# A nanobody against an Actinoplanes anti-sigma factor antagonist

Target sequence: MTTAPQWSAHVTEEGDTNTVALTGELDLLVADELTQLLITRLDRPGTVRVIADLTAVTFLDSAALGSLIVAYRHAQETGERFTLANPTRPVRRILDISGVYDILTDAA

Starting nanobody sequence: QVQLQESGGGLVQAGGSLRLSCAASGTISSFFLIGWYRQAPGKERELVAGIVLEILEKYADSVKSRFTISRDNAKNTVYLQMNSLKPEDTAVYYCAAIAGIEDDPDYWGQGTQVTVSS

In silico complex, binder last:
Amino acid sequence: MTTAPQWSAHVTEEGDTNTVALTGELDLLVADELTQLLITRLDRPGTVRVIADLTAVTFLDSAALGSLIVAYRHAQETGERFTLANPTRPVRRILDISGVYDILTDAA
Amino acid sequence: QVQLQESGGGLVQAGGSLRLSCAASGTISSFFLIGWYRQAPGKERELVAGIVLEILEKYADSVKSRFTISRDNAKNTVYLQMNSLKPEDTAVYYCAAIAGIEDDPDYWGQGTQVTVSS
Repeated sequence: MTTAPQWSAHVTEEGDTNTVALTGELDLLVADELTQLLITRLDRPGTVRVIADLTAVTFLDSAALGSLIVAYRHAQETGERFTLANPTRPVRRILDISGVYDILTDAA
Repeated sequence: QVQLQESGGGLVQAGGSLRLSCAASGTISSFFLIGWYRQAPGKERELVAGIVLEILEKYADSVKSRFTISRDNAKNTVYLQMNSLKPEDTAVYYCAAIAGIEDDPDYWGQGTQVTVSS
């Protein structure tokens, strides 16, 4: 049986900025792989900023939110910048409830 | 079932410091948030500081740079270090925890009074 992937990522590198366009449902099943992907982007030589583009993300649970927070924390520790962009309404609600929207989007 | 017990409150002069402790016990799993709320007379409870998903510390704007939240996993204890205290910080301080992604805490301590005199 073949099913569509639960999620996917497409990375675009422009200068010192890596944009990771995430698609699909981000939950416990993908959290470890998502963390590894984001950390790998942050650890690339010459990277100053990683942006997780959430335009196509339809679902986010606490485990996947944890992956985003781990990436943010890693960026803080290494002097880089990690931000989220374009959260959908359901994802924005999760970021608002958790109280991390401003921290993770540079809105403050 | 989780029980939260605060300690460390008291009376302190403005500019002084206090450290609050919150010991957690019971059937403990990862919390979405564990931290400190406060309620001043005539006001609603407000989040002061919390640890999101055991990773990210967050603070109310009114206490940033003056308060520090931390935890000791071995003791299952969360601390609030309060420096440069102001009379406006006078309140009952509650340890609280949110189990899942939701607005309000599922678990509350009994509270500990902090009074800051001028």

The target is an anti-sigma factor antagonist from Actinoplanes, possibly a single domain of it. Numbering runs sequentially along each chain, without an antibody numbering scheme. The effect of each sequence change, like every structure described here, is inferred from computation rather than measured.

The site is mostly helical. Target residues Ser62, Leu65, Ile69, Tyr72 and Arg73 form one part, and Ile94, Ile97, Ser98, Val100 and Ile103 another, with loops contributing Phe59 to Asp61 and Gly99.

In the starting binder, CDR1 lays Phe32 against target Leu65 and Ser98. In CDR2, Val52, Leu53, Ile55 and Leu56 together cover target Leu65, Ile69 and Val100, while Glu57 forms a salt bridge with target Arg73 and Lys58 hydrogen-bonds to the backbone of target Ser98. In CDR3, Ile101 meets target Ser62, Ile94 and Ile97. This design is the first running best, and each mutant is made from and compared with the running best of the moment.

## 1. F32Y, L53I and D103R

With F32Y, L53I and D103R, predicted binding goes down. Binder Phe32 and Leu53 both rest on target Leu65 beforehand, and Asp103 grazes target Ile97. The mutant adds a hydroxyl, moves a branch point and reverses a charge, but it has no reliable pose to show which matters. It is set aside.

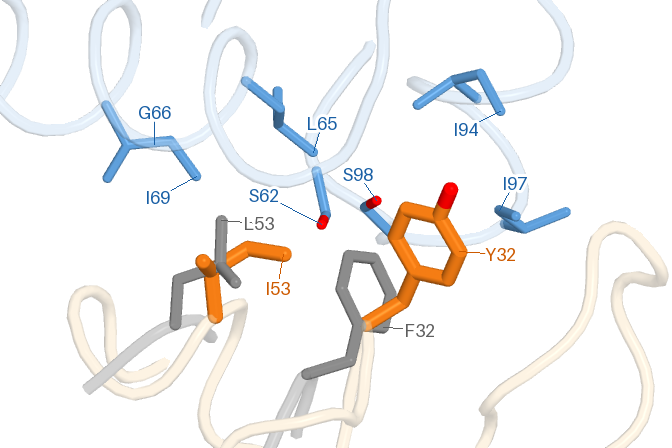
L53I and F32Y near target Ser62, Leu65 and Ser98, with old side chains gray, new ones orange and target residues blue. These views use one predicted model apiece and draw its polar contacts as dashes; the discussion ignores those that don't recur across predictions.

## 2. D103I

Following D103I, the binder is predicted to bind more weakly. Isoleucine might seem a natural partner for target Ile97, which binder Asp103 only brushes, yet no dependable pose emerges. So faint a contact does not explain the loss, and Asp103 stays.

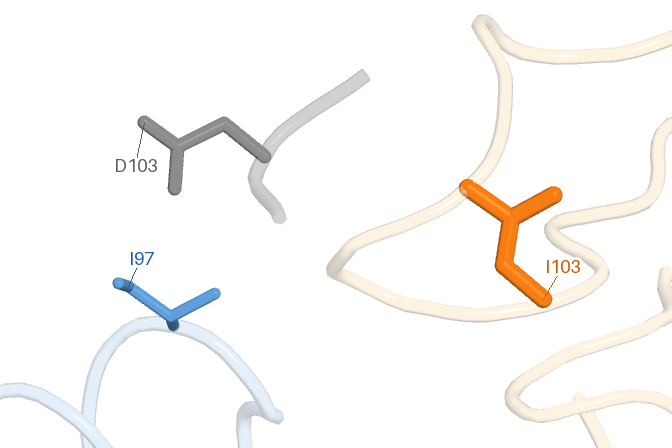
D103I beside target Ile97, with the mutant laid onto the earlier design's pose.

## 3. F32S and D103I

Once F32S and D103I are introduced, the nanobody becomes a weaker binder in the prediction. Serine removes the ring that lies on target Leu65 and Ser98, and the pose is uncertain. Since D103I is unfavorable alone, little can be concluded about serine. Neither is kept.

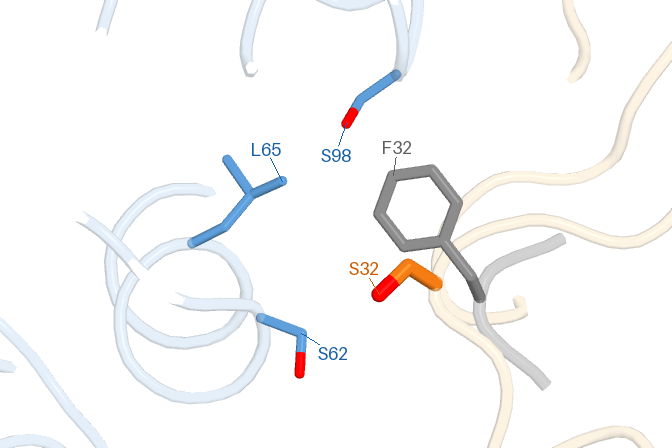
F32S with target Ser62, Leu65 and Ser98.

## 4. V52P and E102L

Computed binding falls with V52P and E102L. Binder Val52 sits against target Val100, while Glu102 hardly reaches target Ile97. Proline restricts the backbone and might distort CDR2, but with two substitutions and no settled pose, that is conjecture. Both are dropped.

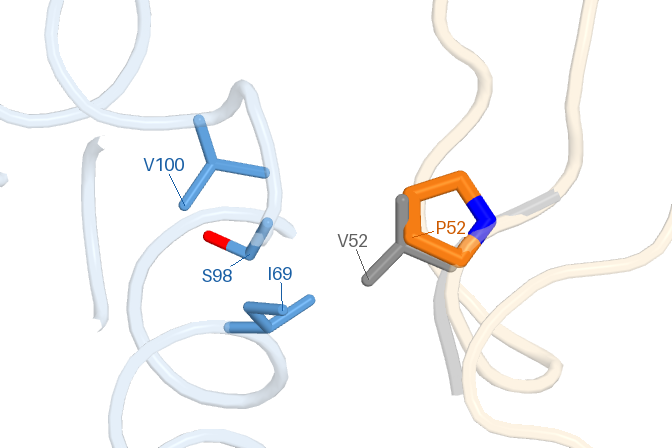
V52P near target Ile69, Ser98 and Val100, with the mutant laid onto the earlier design's pose.

## 5. F32D

Following F32D, the binder is expected to hold the target more strongly. The CDR1 ring leaves target Leu65 and Ser98, and the aspartate just touches target Ser62. Elsewhere, binder Leu33 settles on target Ser98, and binder Glu102 meets target Asp61 and hydrogen-bonds to the Ser62 backbone. Binder Glu57 loses its salt bridge to target Arg73.

The benefit may come from this reseating of the loops more than from the aspartate's own contact. The mutant becomes the running best.

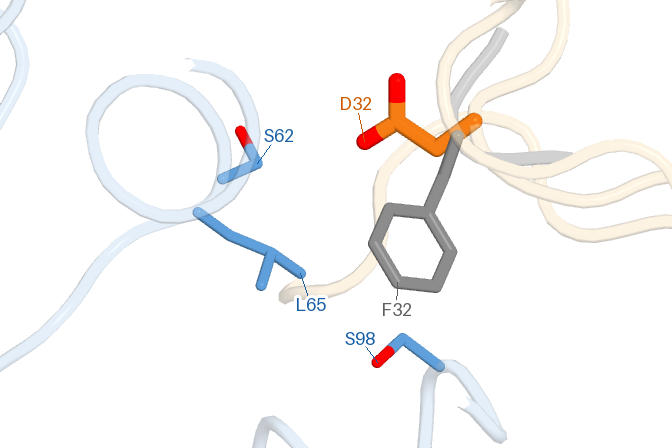
F32D with target Ser62, Leu65 and Ser98.

## 6. I55A

Once I55A is introduced, the nanobody is predicted to be a far weaker binder, with no credible pose. In CDR2, Ile55 lies over target Gly66 and Ile69, and its backbone hydrogen-bonds to target Arg73. Glycine leaves a hollow on a helix surface, and alanine is probably too short to fill it. Ile55 is retained.

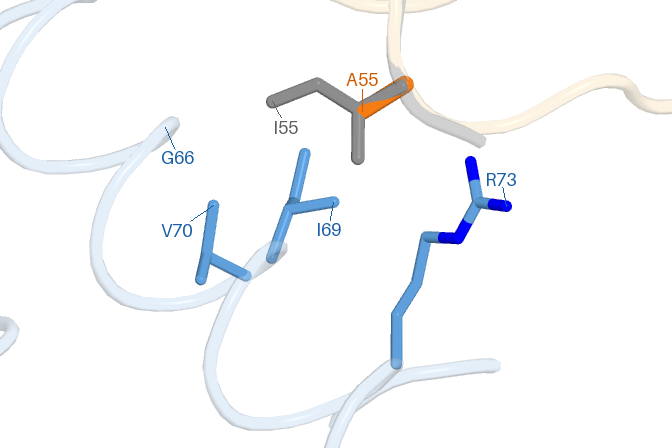
I55A facing target Gly66, Ile69, Val70 and Arg73.

## 7. I55L

With I55L, modelled binding goes up. Leucine preserves the contacts with target Gly66 and Ile69 and the backbone bond to Arg73, and also reaches target Val70. Branching farther from the backbone, it appears to cover the helix better than isoleucine, which fits the loss with alanine. Leu55 joins the running best.

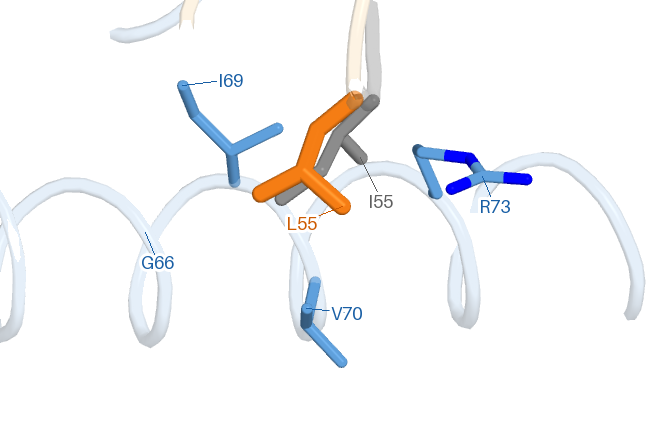
I55L facing target Gly66, Ile69, Val70 and Arg73.

## 8. L33Y, L53F and I101L

Following L33Y, L53F and I101L, predicted binding is much weaker. Beforehand, binder Leu33 contacts target Ile97 and Ser98, Leu53 contacts target Ser62 and Leu65, and Ile101 contacts target Ile94 and Ile97. Two new rings could crowd this area, but the mutant cannot be placed reliably and no substitution can be singled out. None is kept.

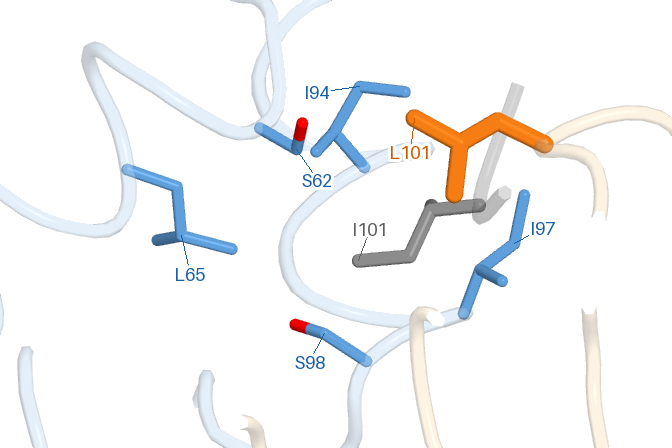
I101L near target Ile94, Ile97 and Ser98, with the mutant laid onto the earlier design's pose.

## 9. E102L

Once E102L is introduced, the nanobody is computed to be a weaker binder. In CDR3, Glu102 lies against target Asp61; leucine keeps that contact and adds target Phe59 and Ile94. Removing an acid next to another acid and gaining nonpolar partners both look favorable, so the contacts do not account for the result. Glu102 stays.

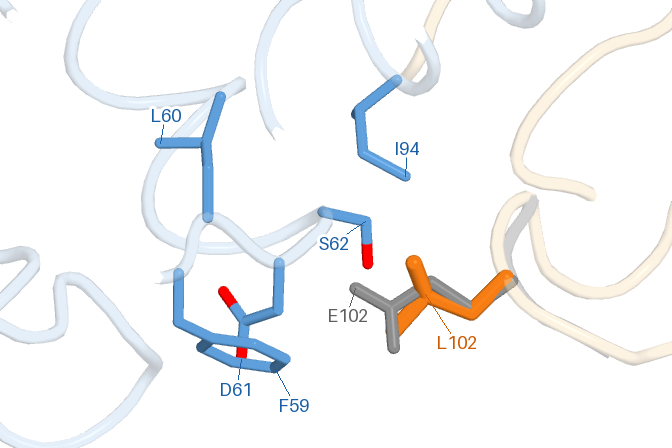
E102L among target Phe59, Asp61 and Ile94.

## 10. D32E, I101V and E102P

With D32E, I101V and E102P, expected binding drops sharply, and the pose becomes uncertain. The substitutions lengthen the acid near target Ser62, shorten the side chain on target Ile94 and Ile97, and stiffen CDR3 beside target Asp61. Any of them could be responsible, and all are discarded.

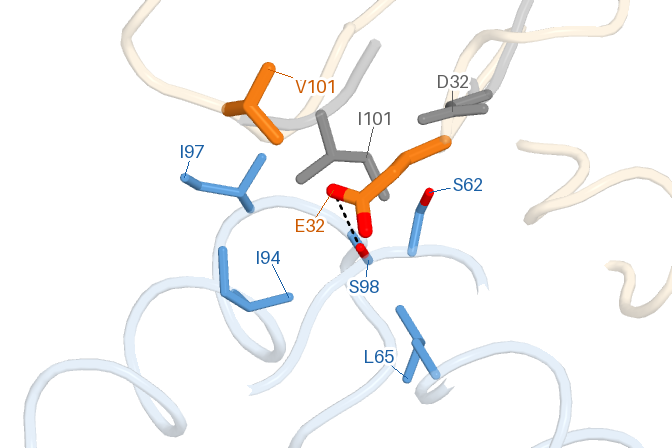
D32E and I101V with target Ser62, Ile94 and Ile97.

## 11. D32N

Following D32N, the binder is predicted to bind far more weakly, and no trustworthy pose remains. Asparagine is nearly the size of aspartate but neutral. Smallness alone therefore seems insufficient at binder position 32, and the carboxylate probably matters, although its light touch on target Ser62 hardly explains so large an effect. Asp32 stays.

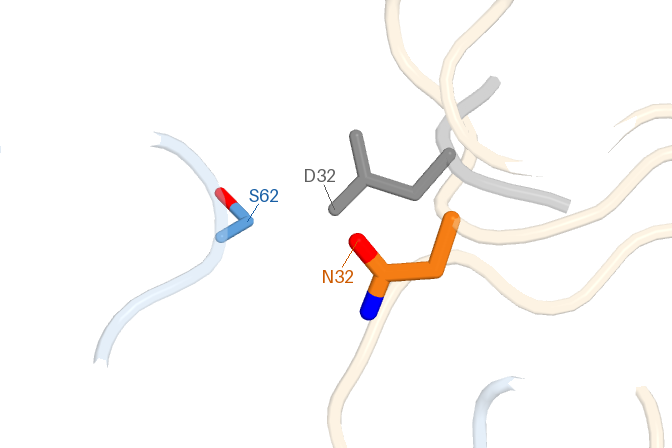
D32N beside target Ser62.

## 12. D32T and E102Y

Once D32T and E102Y are introduced, the modelled nanobody becomes a much weaker binder, without a settled pose. Threonine removes the carboxylate near target Ser62, and tyrosine puts a ring where glutamate met target Asp61. The result is consistent with a need for Asp32, though tyrosine may contribute. Neither is carried forward.

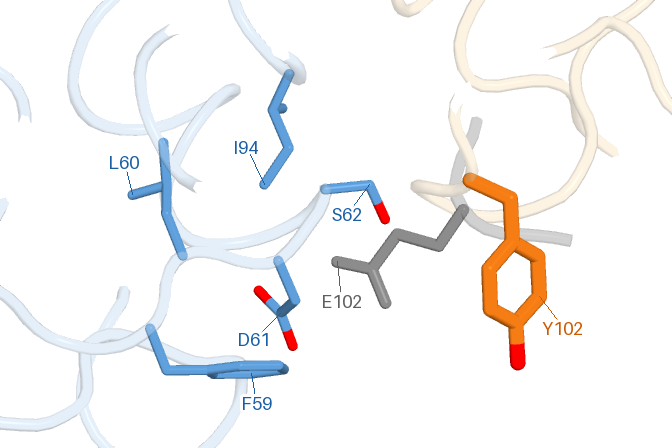
E102Y near target Phe59, Asp61 and Ile94.

## 13. K58V

With K58V, predicted binding rises. This CDR2 position gives up its hydrogen bond to the target Ser98 backbone but stays against target Gly99. Binder Val52 gains contacts with target Ile69 and Ser98, and binder Leu56 with target Ile69. A compact side chain may let the loop sit closer, outweighing the lost bond. Val58 enters the running best.

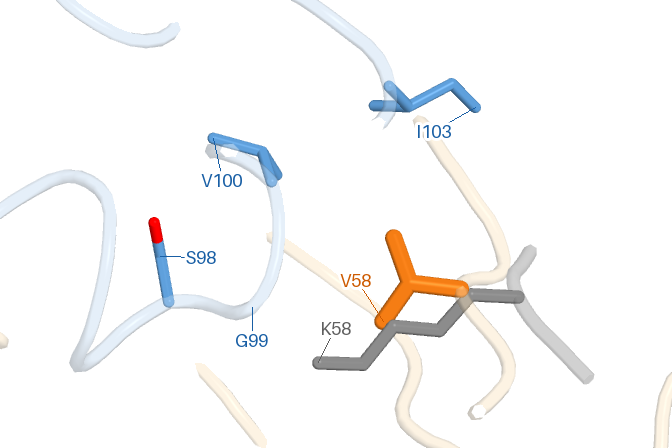
K58V with target Ser98, Gly99 and Val100.

## 14. I101L, E102L and P105R

Following I101L, E102L and P105R, computed binding is stronger. Binder Leu101 keeps target Ile97 and Ser98 but releases Ser62 and Ile94. Binder Leu102 takes up target Ile94 and Phe59 while staying on Asp61. Position 105 makes no consistent contact as either proline or arginine.

E102L alone was unfavorable in an earlier design, so its value seems to depend on context. The credit belongs to the combination, and all three substitutions pass into the running best.

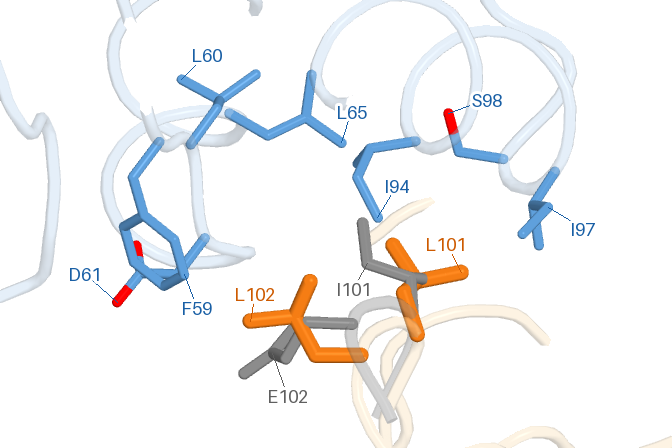
I101L and E102L with target Phe59, Asp61, Ile94, Ile97 and Ser98.

## 15. L33Y and V58S

Once L33Y and V58S are introduced, the nanobody is predicted to be neither a tighter nor a weaker binder. Binder Tyr33 rests on target Ile97 and Ser98, which leucine only skims. Binder Ser58 trades contact with target Gly99 and Val100 for a hydrogen bond to the Ser98 backbone.

Framework Tyr37 gains a bond to the target Ile97 backbone, while the binder's Val52, Leu53 and Leu56 variously gain and lose partners. These changes appear to cancel, and the running best is unchanged.

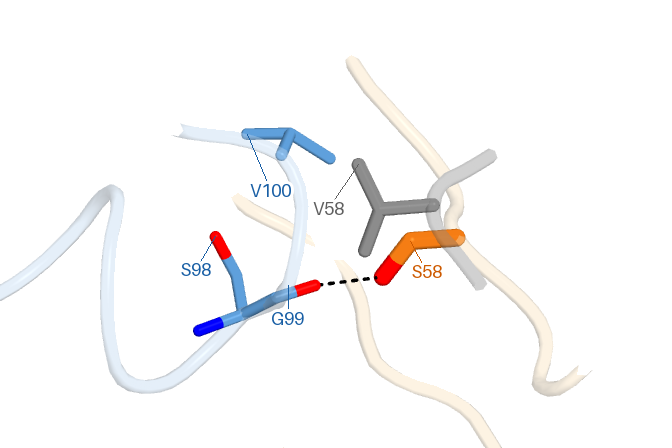
V58S with target Ser98, Gly99 and Val100.

## 16. D32F, V58N and L101I

With D32F, V58N and L101I, modelled binding falls steeply, leaving no reliable pose. The mutant restores the ring near target Ser62, puts an amide where valine met target Gly99 and Val100, and returns isoleucine to the position on target Ile97 and Ser98. Undoing the favorable F32D is a plausible cause, but is not isolated. The mutant is set aside.

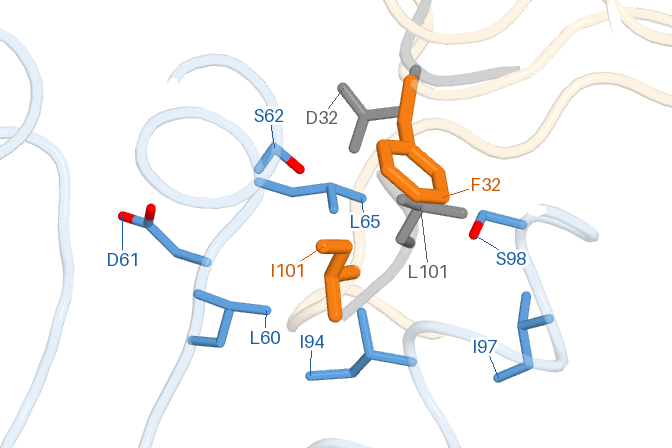
L101I and D32F near target Ser62, Leu65, Ile97 and Ser98.

## 17. V52M and V58F

Following V52M and V58F, the binder is expected to bind much more weakly. Binder Val52 touches target Ile69, Ser98 and Val100, and Val58 touches target Gly99 and Val100. Enlarging both may overfill the space around target Val100, though no dependable pose confirms it. Both valines stay.

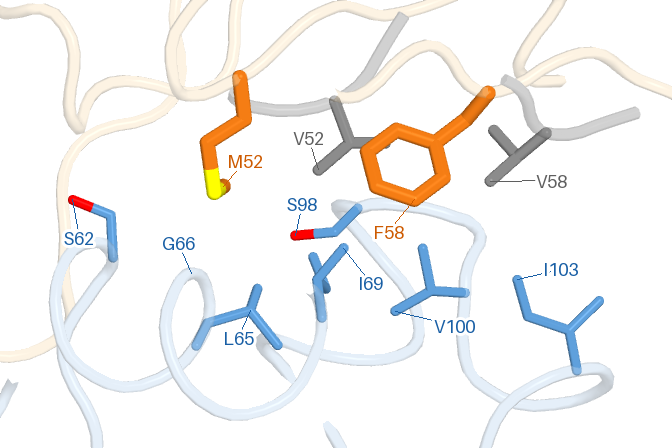
V52M and V58F near target Ile69, Ser98 and Val100.

## 18. L101M

Once L101M is introduced, the nanobody becomes a far weaker binder by prediction. Methionine leaves target Ile97 and Ser98 for Phe59, Asp61 and Ile94. Binder Leu102 loses target Phe59 and Asp61, and binder Val58 loses target Gly99. The longer, flexible side chain seems to displace its neighbor instead of adding to the interface. Leu101 is retained.

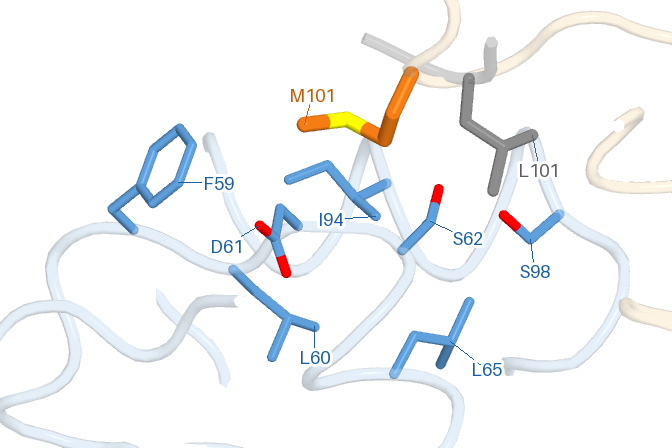
L101M among target Phe59, Asp61, Ile94 and Ser98.

## 19. L33A and I34Y

With L33A and I34Y, predicted binding goes up. Binder Leu33 only grazes target Ile97 and Ser98, whereas Ala33 sits on target Ile94. Binder Tyr34 lightly touches target Ile97 and Ser98, where isoleucine had no lasting contact.

Framework Tyr37 now bonds to the target Ile97 backbone, framework Leu47 meets target Gly99, and binder Leu56 gains target Val100. Lost are the contacts of binder Val52 with target Ser98, Leu53 with target Ser62, and Leu101 with target Ile97. The pair appears to reseat the binder, though their separate roles are unknown. Both are kept.

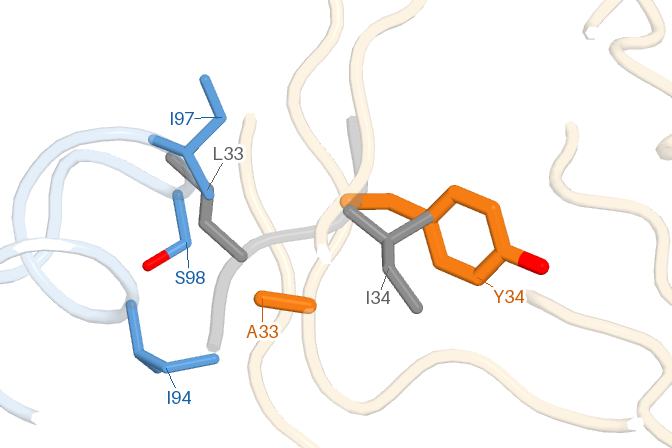
L33A and I34Y with target Ile94, Ile97 and Ser98, with the old binder laid onto the new pose.

## The final design

The best design overall is mutant 19: QVQLQESGGGLVQAGGSLRLSCAASGTISSFDAYGWYRQAPGKERELVAGIVLELLEVYADSVKSRFTISRDNAKNTVYLQMNSLKPEDTAVYYCAAIAGLLDDRDYWGQGTQVTVSS

It carries F32D, L33A, I34Y, I55L, K58V, I101L, E102L and P105R. Its predicted binding is far stronger than that of the start, and its interface is modelled with confidence.

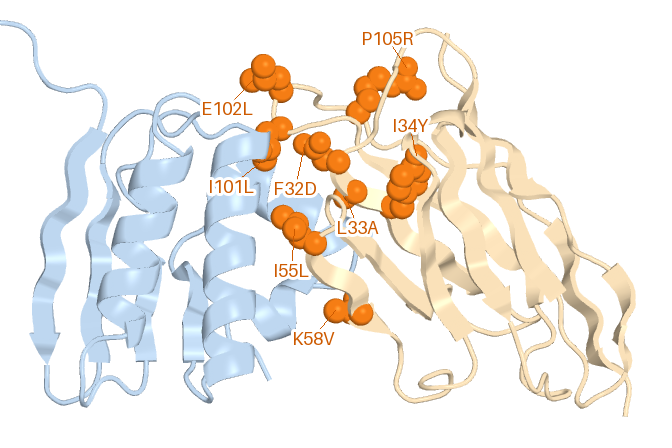
The whole final complex, with the target pale blue, the binder pale orange and side chains that differ from the start as orange spheres.

## What this target wants from a binder

The predictions favor aliphatic side chains of well-matched size in CDR2. In the final model, binder Leu55 covers target Gly66 and Ile69, and Leu53 meets target Leu65. Binder Leu56 reaches target Ile69, Tyr72, Val100, Ile103 and Leu104, with the compact Val52 and Val58 also on target Val100.

CDR3 supplies more nonpolar contact. Binder Leu101 sits among target Leu60, Asp61, Leu65, Pro90, Val91 and Ile94, and Leu102 lies on target Phe59. These leucines were favored only in combination with Arg105. Binder Ala33 and Ile98 also touch target Ile94, while Ala96, Ile98 and framework Trp108 surround target Ile97.

Polar contacts complete the interface. Aspartate is the favored residue at binder position 32, where it finally hydrogen-bonds to target Ser62. Framework Tyr37 bonds to the target Ile97 backbone, and target Arg93 engages the backbone of binder residues 103 to 105 and forms a salt bridge with binder Asp106.

The predictions most clearly disfavor asparagine at binder position 32, alanine at 55 and methionine at 101. They also count against isoleucine at 103 in the starting design, and against enlarging positions 52 and 58 together. On this surface, they favor a close fit among neighboring side chains over added hydrophobic bulk.